A lone phenylalanine, flanked by histidines, stands out in the otherwise highly charged site considered here on YbeY, an rRNA maturation RNase from the Patescibacteria group. The binder is an antibody Fv. All structures and binding outcomes below come from calculation, and none has been measured.

Target sequence: MAQINIPIFVESRYKVNRKKIKNAVEEVLVSQGVNSPSEVSIAIVGDRKMRSLSKKYKGEDKTRNVLSFSQTEGESIDNPEQILRLGDIVISYPVVIKEAARDEVLVDDKVNELVQHGLFHLLGVHHE

Starting design: VH: EVQLVESGGGLIQPGGSLRLSCVVSGFTIRFFRMSWIRQAPGKGLEWVSVISYVGKTRYADSVKGRFTISRDSSQNTLYLQMNSLRAEDTAVYYCAREQPDRGAWGQGTLVTVSS VL: DIQMTQSPSPLSASVGDRVTITCQASQDVSDYLNWYQQKPGKAPKLLIHDATDLQAGVPSRFSGSGSGTDFTFTISSLQPEDIATYYCQQTFSKNFTFGGGTKVEIK

Backbone model:
Amino acid sequence: MAQINIPIFVESRYKVNRKKIKNAVEEVLVSQGVNSPSEVSIAIVGDRKMRSLSKKYKGEDKTRNVLSFSQTEGESIDNPEQILRLGDIVISYPVVIKEAARDEVLVDDKVNELVQHGLFHLLGVHHE
Amino acid sequence: EVQLVESGGGLIQPGGSLRLSCVVSGFTIRFFRMSWIRQAPGKGLEWVSVISYVGKTRYADSVKGRFTISRDSSQNTLYLQMNSLRAEDTAVYYCAREQPDRGAWGQGTLVTVSS
Amino acid sequence: DIQMTQSPSPLSASVGDRVTITCQASQDVSDYLNWYQQKPGKAPKLLIHDATDLQAGVPSRFSGSGSGTDFTFTISSLQPEDIATYYCQQTFSKNFTFGGGTKVEIK
């Protein structure tokens, strides 16, 4: 696996397992044959921030479990300073808590599920 | 193209067992929550079971203890093991990918439980 | 279990009519509500998830609204190919229950 840079921002005092998140990202990249040095940013936010983003970018005044924002350029591999910038994945932690309880899985497992689904979206893999 | 293809249905006597299979293509089953849903002839839809991203399973009360959902990621296949079958289990069984923004269903396989 | 009550059932309408189907939950299900279309002899197809979000490739004449306990599914201008049975489903709690269905027919 080529180097992957995963800046993770966590709002407030939400707790995530950064190692598991990194492993979840790498699992998807391996499964999709991505060999270039890559970057994907992940933000774990509250409902207020998610509602704001959903309104600004989707025109919806409601919270969501995940949003993803593609970066459509940066695909060169001939320059070692060039990194494939996949984009941003934003996850609502309060919605994660609710859905993890509904699904009877660990909070960290639900976070990783949403990270992977957001990453599939950034890679342009259709899951219709 | 996403496709889900169920198989393994048939006619079985009460108390018998069947194993349903759902072979998927166009996506990797490992990464998605997967379900079985059933529909008795002339009736509505009934959720049966789900297996989560991490393999955690849940069942409708009507099948709990008799049915087992499982998956084999190497064969991209979902299973439903049905034991102690009853007449009320007679239905078309659908497999479905449960992610709401990408939901997909197979065409179903008929299970008939009759003496 | 959360009971899901659909109305009307059945429903007859003319091509071009606005069709409205309602779904009422016995408890608050937030926006965890799906709408499915099932044509005769076919598997159900997810049209709308999370009460309002249209699946990719679904025509814009289909829409959903509501939250909590009261939900509405609308076809803005009924087409002949919309003959089907429509189901709501809550996914808020365990035993993800479906409504009883609404058969839509063309007059």

Numbering is sequential along each chain. Binder residues are marked heavy or light, and unmarked residues belong to the target. Each trial mutates the reference, the best design so far, and is compared with it.

## Trial 1

Heavy R30N removes a CDR-H1 salt bridge to target E27, and heavy R102N replaces a CDR-H3 arginine lying against H126, H127 and E128. The predicted hold on the target is far looser, and the reference stands. The complex cannot be placed reliably, so the new contacts are unknown and neither mutation can be singled out.

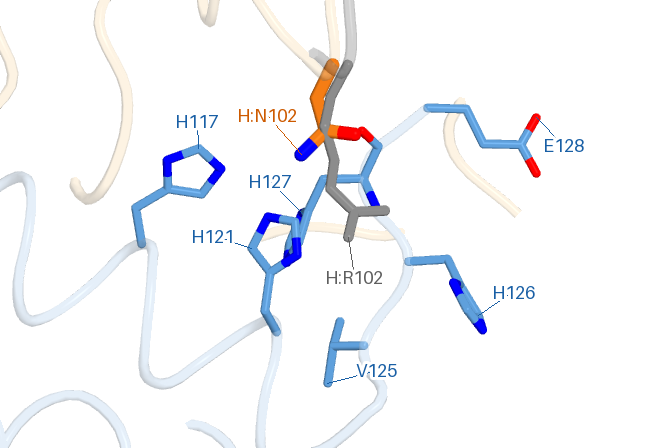
Heavy R102N near target H126, H127 and E128, with the old side chain in gray, the new one in orange and target residues in blue. These views use one predicted model apiece and draw its polar contacts as dashes; the text follows the consensus of the predictions, so the two can differ.

## Trial 2

Heavy T28P alters a CDR-H1 residue with no lasting contact. Light D53R reverses a CDR-L2 charge that pairs with target K62 and R64 but sits near E60. This variant is predicted to bind more tightly and becomes the reference.

The proline rests on F120. The arginine forms a salt bridge with E60 and a hydrogen bond to the T63 backbone, although it lies near the positive K62 and R64. Heavy R97 loses H127. Either the nonpolar contact or the new loop interactions could account for the gain.

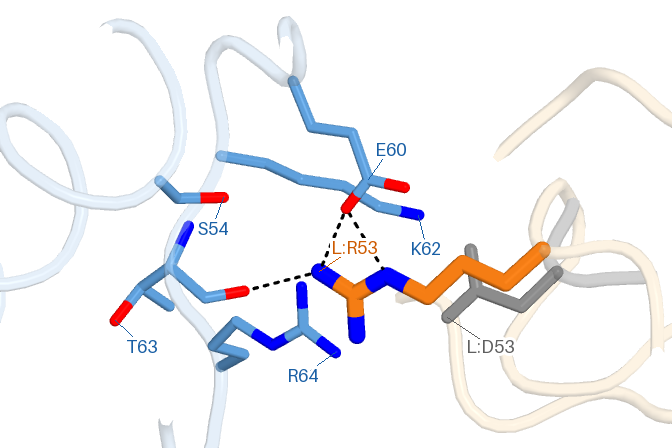
Light D53R with target E60, K62, T63 and R64.

## Trial 3

Heavy R58H changes a CDR-H2 contact with target E104, light D31S removes a salt bridge to K62, and light F92H replaces a CDR-L3 ring that grazes K98 and R102. No net effect on binding is predicted, and the reference is kept. Heavy H58 retains E104 and hydrogen-bonds to the D103 backbone, while light S31 and H92 make only marginal contact. Light D50 takes up a salt bridge with K62, which may compensate.

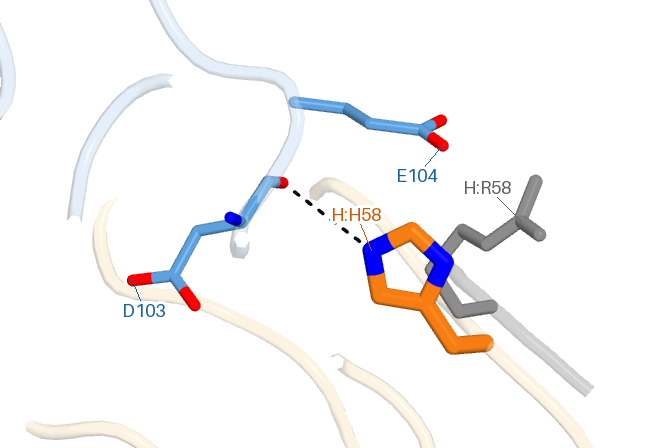
Heavy R58H beside target D103 and E104.

## Trial 4

Heavy F31R replaces a CDR-H1 ring nestled among target E27, V28, S31, Q116 and F120. Light Y32R replaces a CDR-L1 ring that lies along K98 and E99 and hydrogen-bonds to E99. The modelled hold is far looser, so both are discarded. No dependable arrangement of the complex emerges. Exchanging two fitted rings for flexible cations plausibly costs packing on both chains.

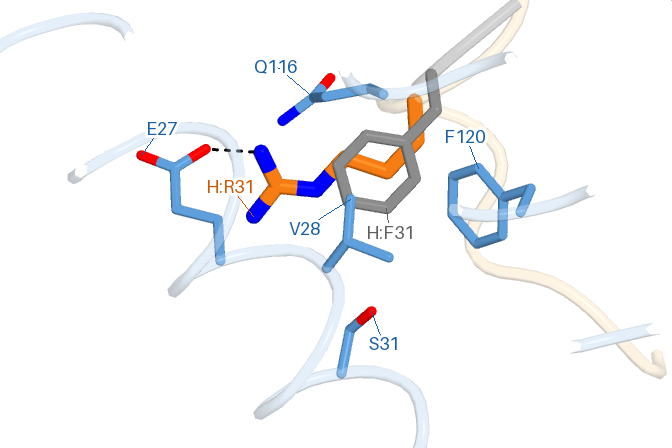
Heavy F31R among target E27, V28, S31, Q116 and F120.

## Trial 5

Heavy P28W enlarges the residue resting on target F120, and light F96Y adds a hydroxyl to a CDR-L3 ring against R102. Predicted binding is much weaker, and the reference stands. The tyrosine hydrogen-bonds to D103, but the tryptophan only brushes S31, and heavy F32 also loses F120. Uncovering F120 is a plausible cause, though the mutations are not separated.

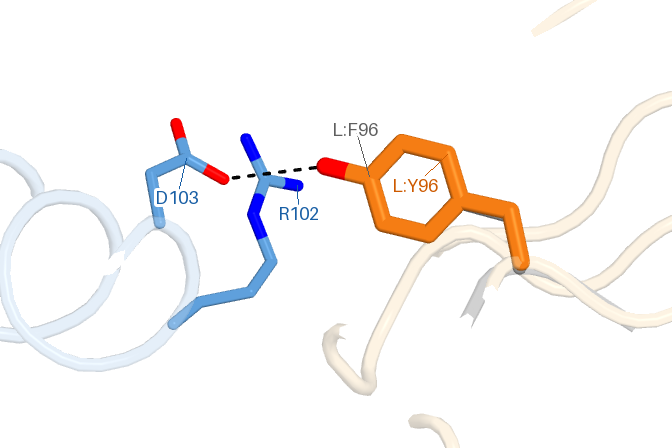
Light F96Y beside target R102 and D103.

## Trial 6

Heavy F31Y adds a hydroxyl to the ring between target V28 and F120. Heavy Y53I replaces a CDR-H2 ring spanning N112, E113 and Q116. Binding is predicted to be impaired, and neither is retained. Heavy Y31 keeps all the phenylalanine's contacts, whereas heavy I53 reaches only E113. The reduced coverage may explain the loss, but a cost from the hydroxyl cannot be excluded.

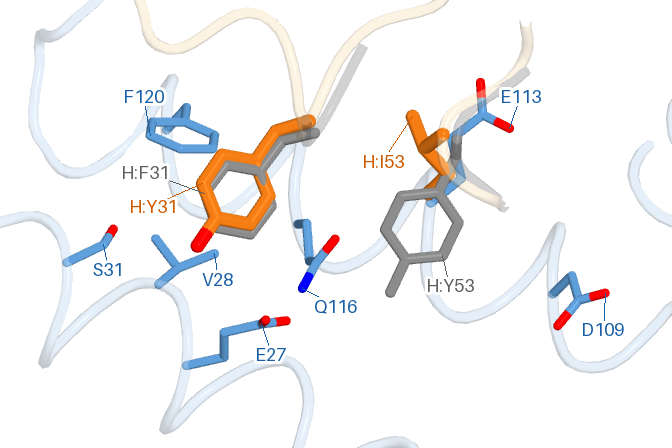
Heavy F31Y and Y53I with target V28, E113, Q116 and F120.

## Trial 7

Heavy P28T and light R53D restore starting residues that had given way to contacts with target F120 and the E60 loop, and heavy R30N removes the E27 salt bridge. The predicted hold is looser, leaving the reference in place. Heavy T28 and N30 make no lasting contact, light D53 again pairs with K62 and R64, and light F96 loses R102. Because trial 2 is also undone, the cost of heavy R30N itself remains unclear.

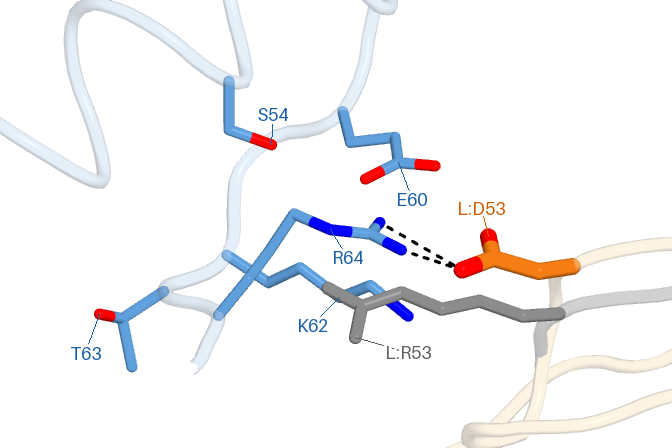
Light R53D with target E60, K62, T63 and R64.

## Trial 8

Heavy K56V changes a CDR-H2 residue skimming target D103, E104 and V105. Light Y32K replaces the ring on K98 and E99, and light A56K lengthens a CDR-L2 residue just reaching E128. This variant is predicted to bind more loosely and is dropped. The valine meets V105 and light K56 meets E128, but light K32 scarcely reaches E99. The added contacts apparently fail to replace the tyrosine's packing and hydrogen bond.

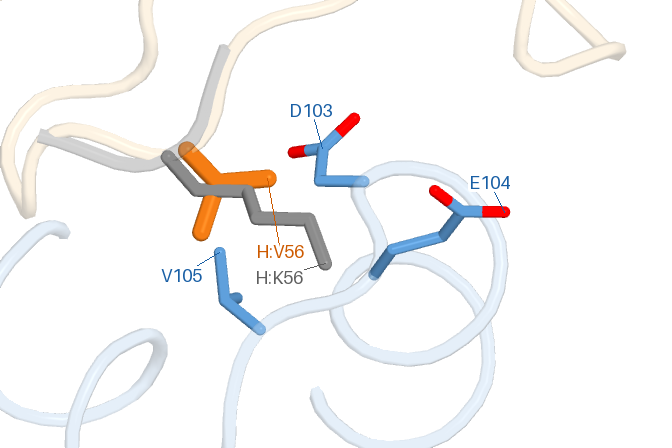
Heavy K56V beside target D103, E104 and V105.

## Trial 9

Light Y32N shortens the residue on target K98 and E99, and light R53Y replaces the arginine bonded to E60 and T63. A large impairment of binding is predicted, and the reference stands. The asparagine makes no lasting contact. Light Y53 lies against E60 and K62 without the arginine's polar bonds, and light T52 loses its hydrogen bond to K62. Two light-chain attachments probably weaken together.

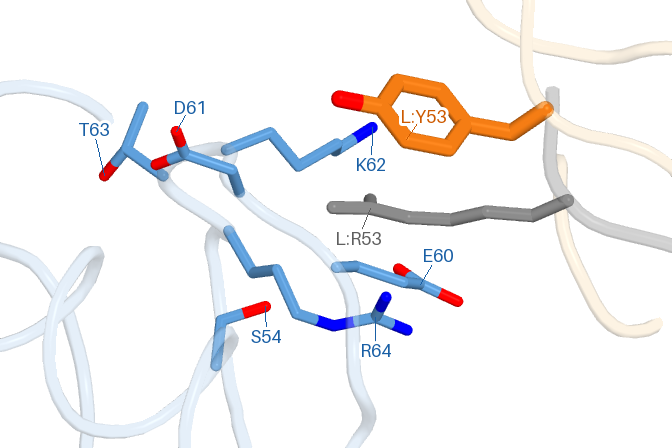
Light R53Y with target E60, K62, T63 and R64.

## Trial 10

Heavy R58G removes a side chain touching target E104, light Y32N again replaces the ring on K98 and E99, and light A56L alters a marginal contact with E128. The modelled hold is looser, so none is kept. All three new residues fail to engage the target, and light D31 and D50 lose their bonds to K62. The repeated declines suggest that light Y32 matters, although it is never mutated alone.

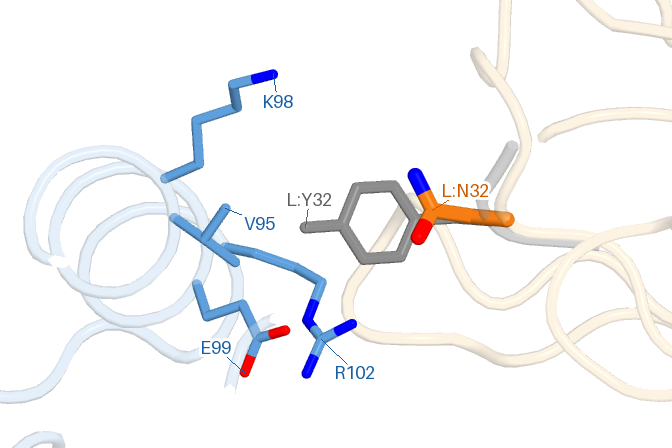
Light Y32N facing target V95, K98, E99 and R102.

## Trial 11

Heavy G26D, in CDR-H1, and light S93T, in CDR-L3, alter residues that merely graze target V125 and R102, respectively. The variant is predicted to bind much like the reference, which is kept. The aspartate finds no partner and the threonine still only skims R102, as expected of peripheral positions.

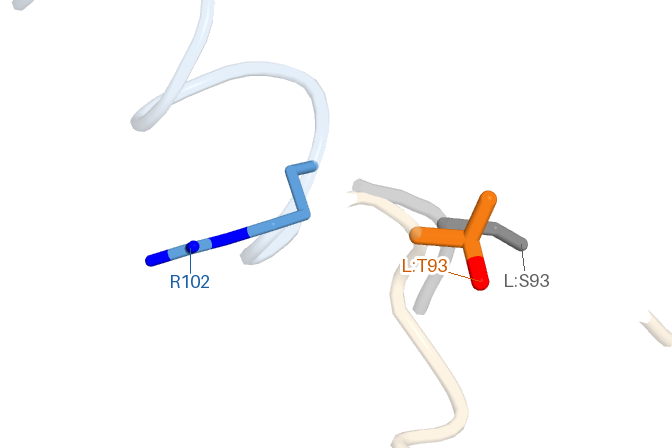
Light S93T beside target R102.

## Trial 12

Heavy R102D reverses the charge next to target H126. Light F92E replaces the ring grazing K98 and R102, and light F96Y modifies the ring against R102. Binding is predicted to be enhanced, and all three enter the reference.

Light E92 forms a salt bridge with K98, heavy D102 has no lasting contact, and light Y96 only brushes R102 and D103. The salt bridge is the most visible explanation, though it is not isolated. Light F96Y, also present in trial 5, is evidently tolerable in this combination.

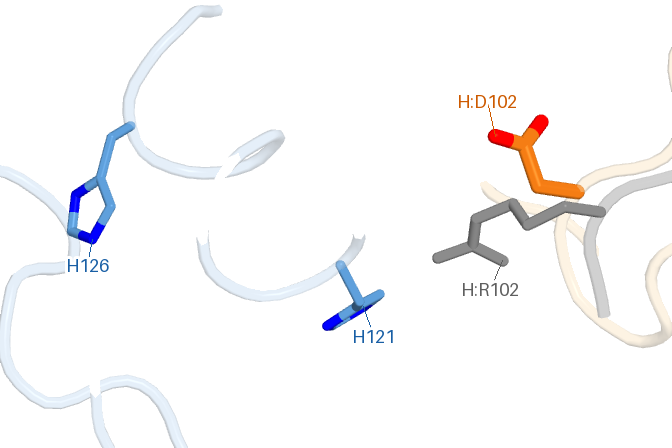
Heavy R102D near target H121 and H126.

## Trial 13

Heavy R30S removes the salt bridge to target E27, heavy F31I replaces the ring between V28 and F120, and light A51I enlarges a CDR-L2 residue grazing K62. The predicted hold is far looser, and the reference stands.

The serine hardly reaches E27, and heavy I31 keeps only Q116, although heavy F27 now touches F120. Light I51 stays marginal, while light D31 and T52 lose their bonds to K62. A branched aliphatic side chain seems a poor substitute for the ring, but the other losses may contribute.

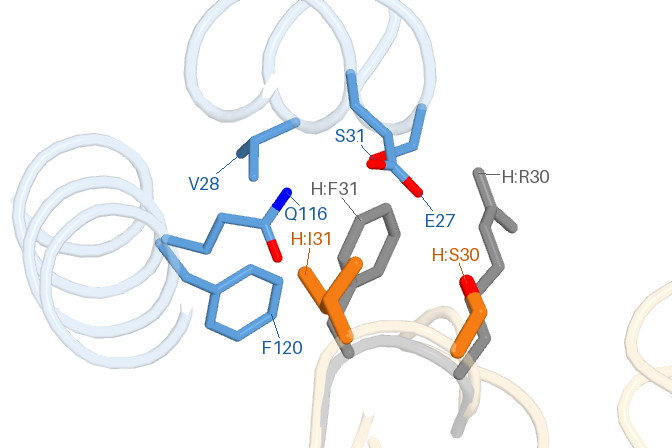
Heavy F31I and R30S with target E27, V28, S31, Q116 and F120.

## Trial 14

Heavy S52N, in CDR-H2, and heavy Q99Y, in CDR-H3, enlarge residues in faint contact with target V105 and H117, respectively. This variant is predicted to bind more tightly and becomes the reference.

Heavy Y99 lies against E113 and H117 and hydrogen-bonds to E113. Heavy N52 remains marginal, but its neighbors rearrange. Heavy Y53 trades N112 for V105 and a hydrogen bond to D103, heavy K56 bonds to the E104 backbone, and heavy R33 releases D103 and E113. The gain could come from the new ring, the rearrangement or both.

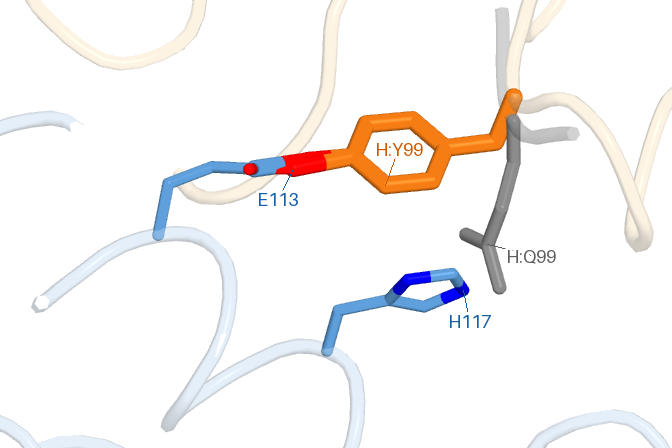
Heavy Q99Y beside target E113 and H117.

## Trial 15

Heavy Y99Q removes the ring on target E113 and H117, heavy D101A removes CDR-H3 hydrogen bonds to H117 and H121, and light R53D replaces the partner of E60. No net effect on binding is predicted, and the reference is kept.

The glutamine still bonds to E113 and touches H117, while the alanine only grazes H117 and heavy D102 loses H126. Light D53 pairs with K62 and R64, light T52 gains a hydrogen bond to E60, and light K94 settles against E104. These contacts may offset the losses, and none of the three replaced residues appears indispensable.

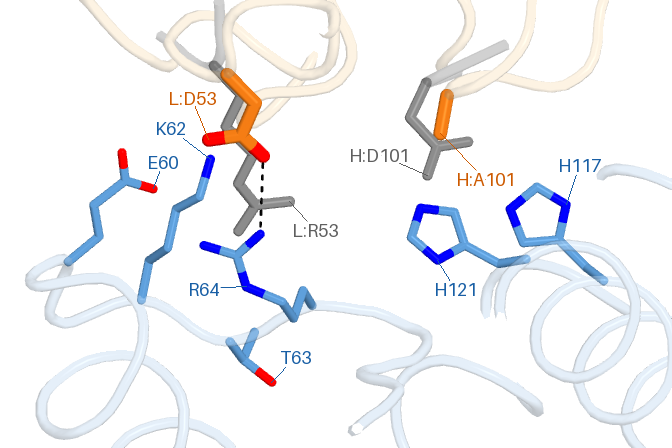
Light R53D and heavy D101A with target E60, K62, R64, H117 and H121.

## Trial 16

Heavy F31W enlarges the ring between target V28 and F120, and light K94N removes a CDR-L3 salt bridge to E104. The modelled hold is far looser, so both are discarded. The tryptophan touches the same residues as the phenylalanine, and the asparagine only skims R102, D103 and E104. Heavy Y53 gains D109, but heavy Y99 and D101 lose hydrogen bonds to E113 and H121. The bulkier ring may displace CDR-H3, compounding the lost charge pair.

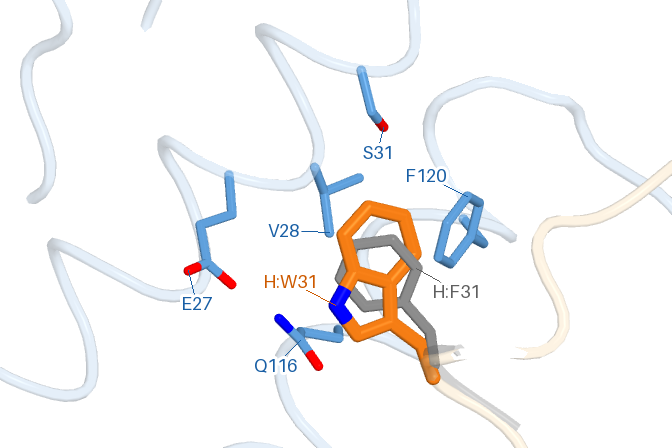
Heavy F31W among target E27, V28, S31, Q116 and F120.

## Trial 17

Heavy F31K puts a cation in place of the ring between target V28 and F120, and heavy R97N shortens a CDR-H3 residue just reaching H126. Predicted binding is much weaker, and the reference stands.

The lysine forms a salt bridge with E27 and keeps Q116 and F120, but gives up V28 and S31. Heavy N97 makes no lasting contact, and heavy D101 loses its bond to H117. The charge pair probably cannot replace the ring's fit, although heavy R97N may share the cost.

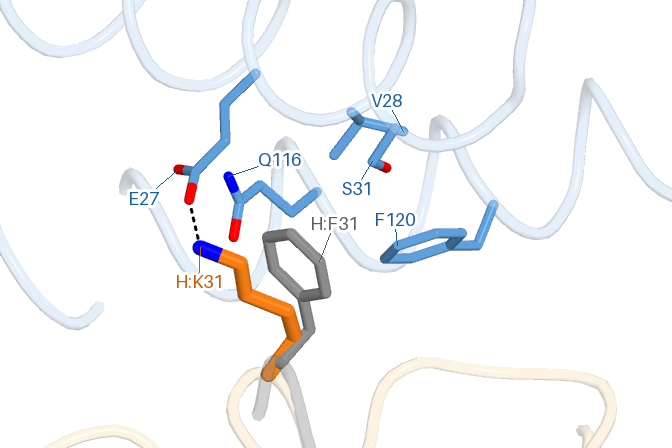
Heavy F31K among target E27, V28, S31, Q116 and F120.

## Final design and target preferences

The best design is that of trial 14. It carries heavy T28P, S52N, Q99Y and R102D with light D53R, F92E and F96Y. Its interface is modelled with confidence, and it is predicted to bind far better than the starting design.

Final sequence: VH: EVQLVESGGGLIQPGGSLRLSCVVSGFPIRFFRMSWIRQAPGKGLEWVSVINYVGKTRYADSVKGRFTISRDSSQNTLYLQMNSLRAEDTAVYYCAREYPDDGAWGQGTLVTVSS VL: DIQMTQSPSPLSASVGDRVTITCQASQDVSDYLNWYQQKPGKAPKLLIHDATRLQAGVPSRFSGSGSGTDFTFTISSLQPEDIATYYCQQTESKNYTFGGGTKVEIK

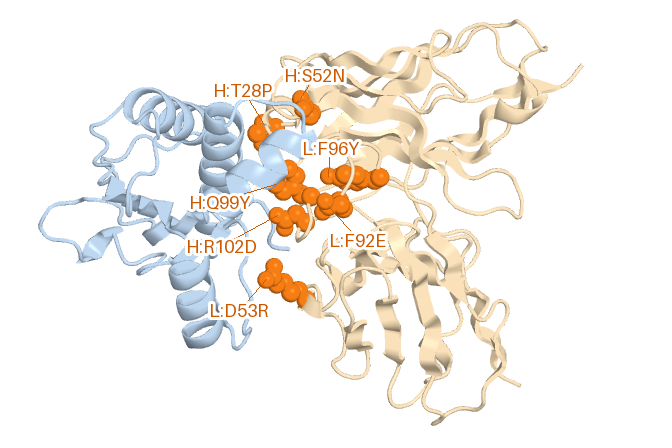
The final complex, with the target in pale blue, the binder in pale orange and side chains that differ from the start as orange spheres.

The predictions favor compact nonpolar cover for target F120, supplied by heavy P28, F31 and F32, with heavy R30 pairing with E27 alongside. They also favor tyrosines that both pack and hydrogen-bond, with light Y32 on K98 and E99 and heavy Y53 on D103 and its helical neighbors.

Around these rings, the favored side chains complement local charge: light E92 for K98, light D31 for K62, and heavy K56 and light K94 for E104. Heavy D101 and D102 hydrogen-bond to the target histidines in the final model. That histidine cluster and the E60 loop seem more forgiving, since one combination with glutamine at heavy 99, alanine at heavy 101 and aspartate at light 53 fares about as well.

The predictions argue most consistently against replacing heavy F31, whether with a cation, an aliphatic residue or a larger ring, and against giving up light Y32. Variants that lose heavy R30 or carry tryptophan at heavy 28 also fare worse. Every trial combines mutations, so these preferences are inferences from the pattern as a whole.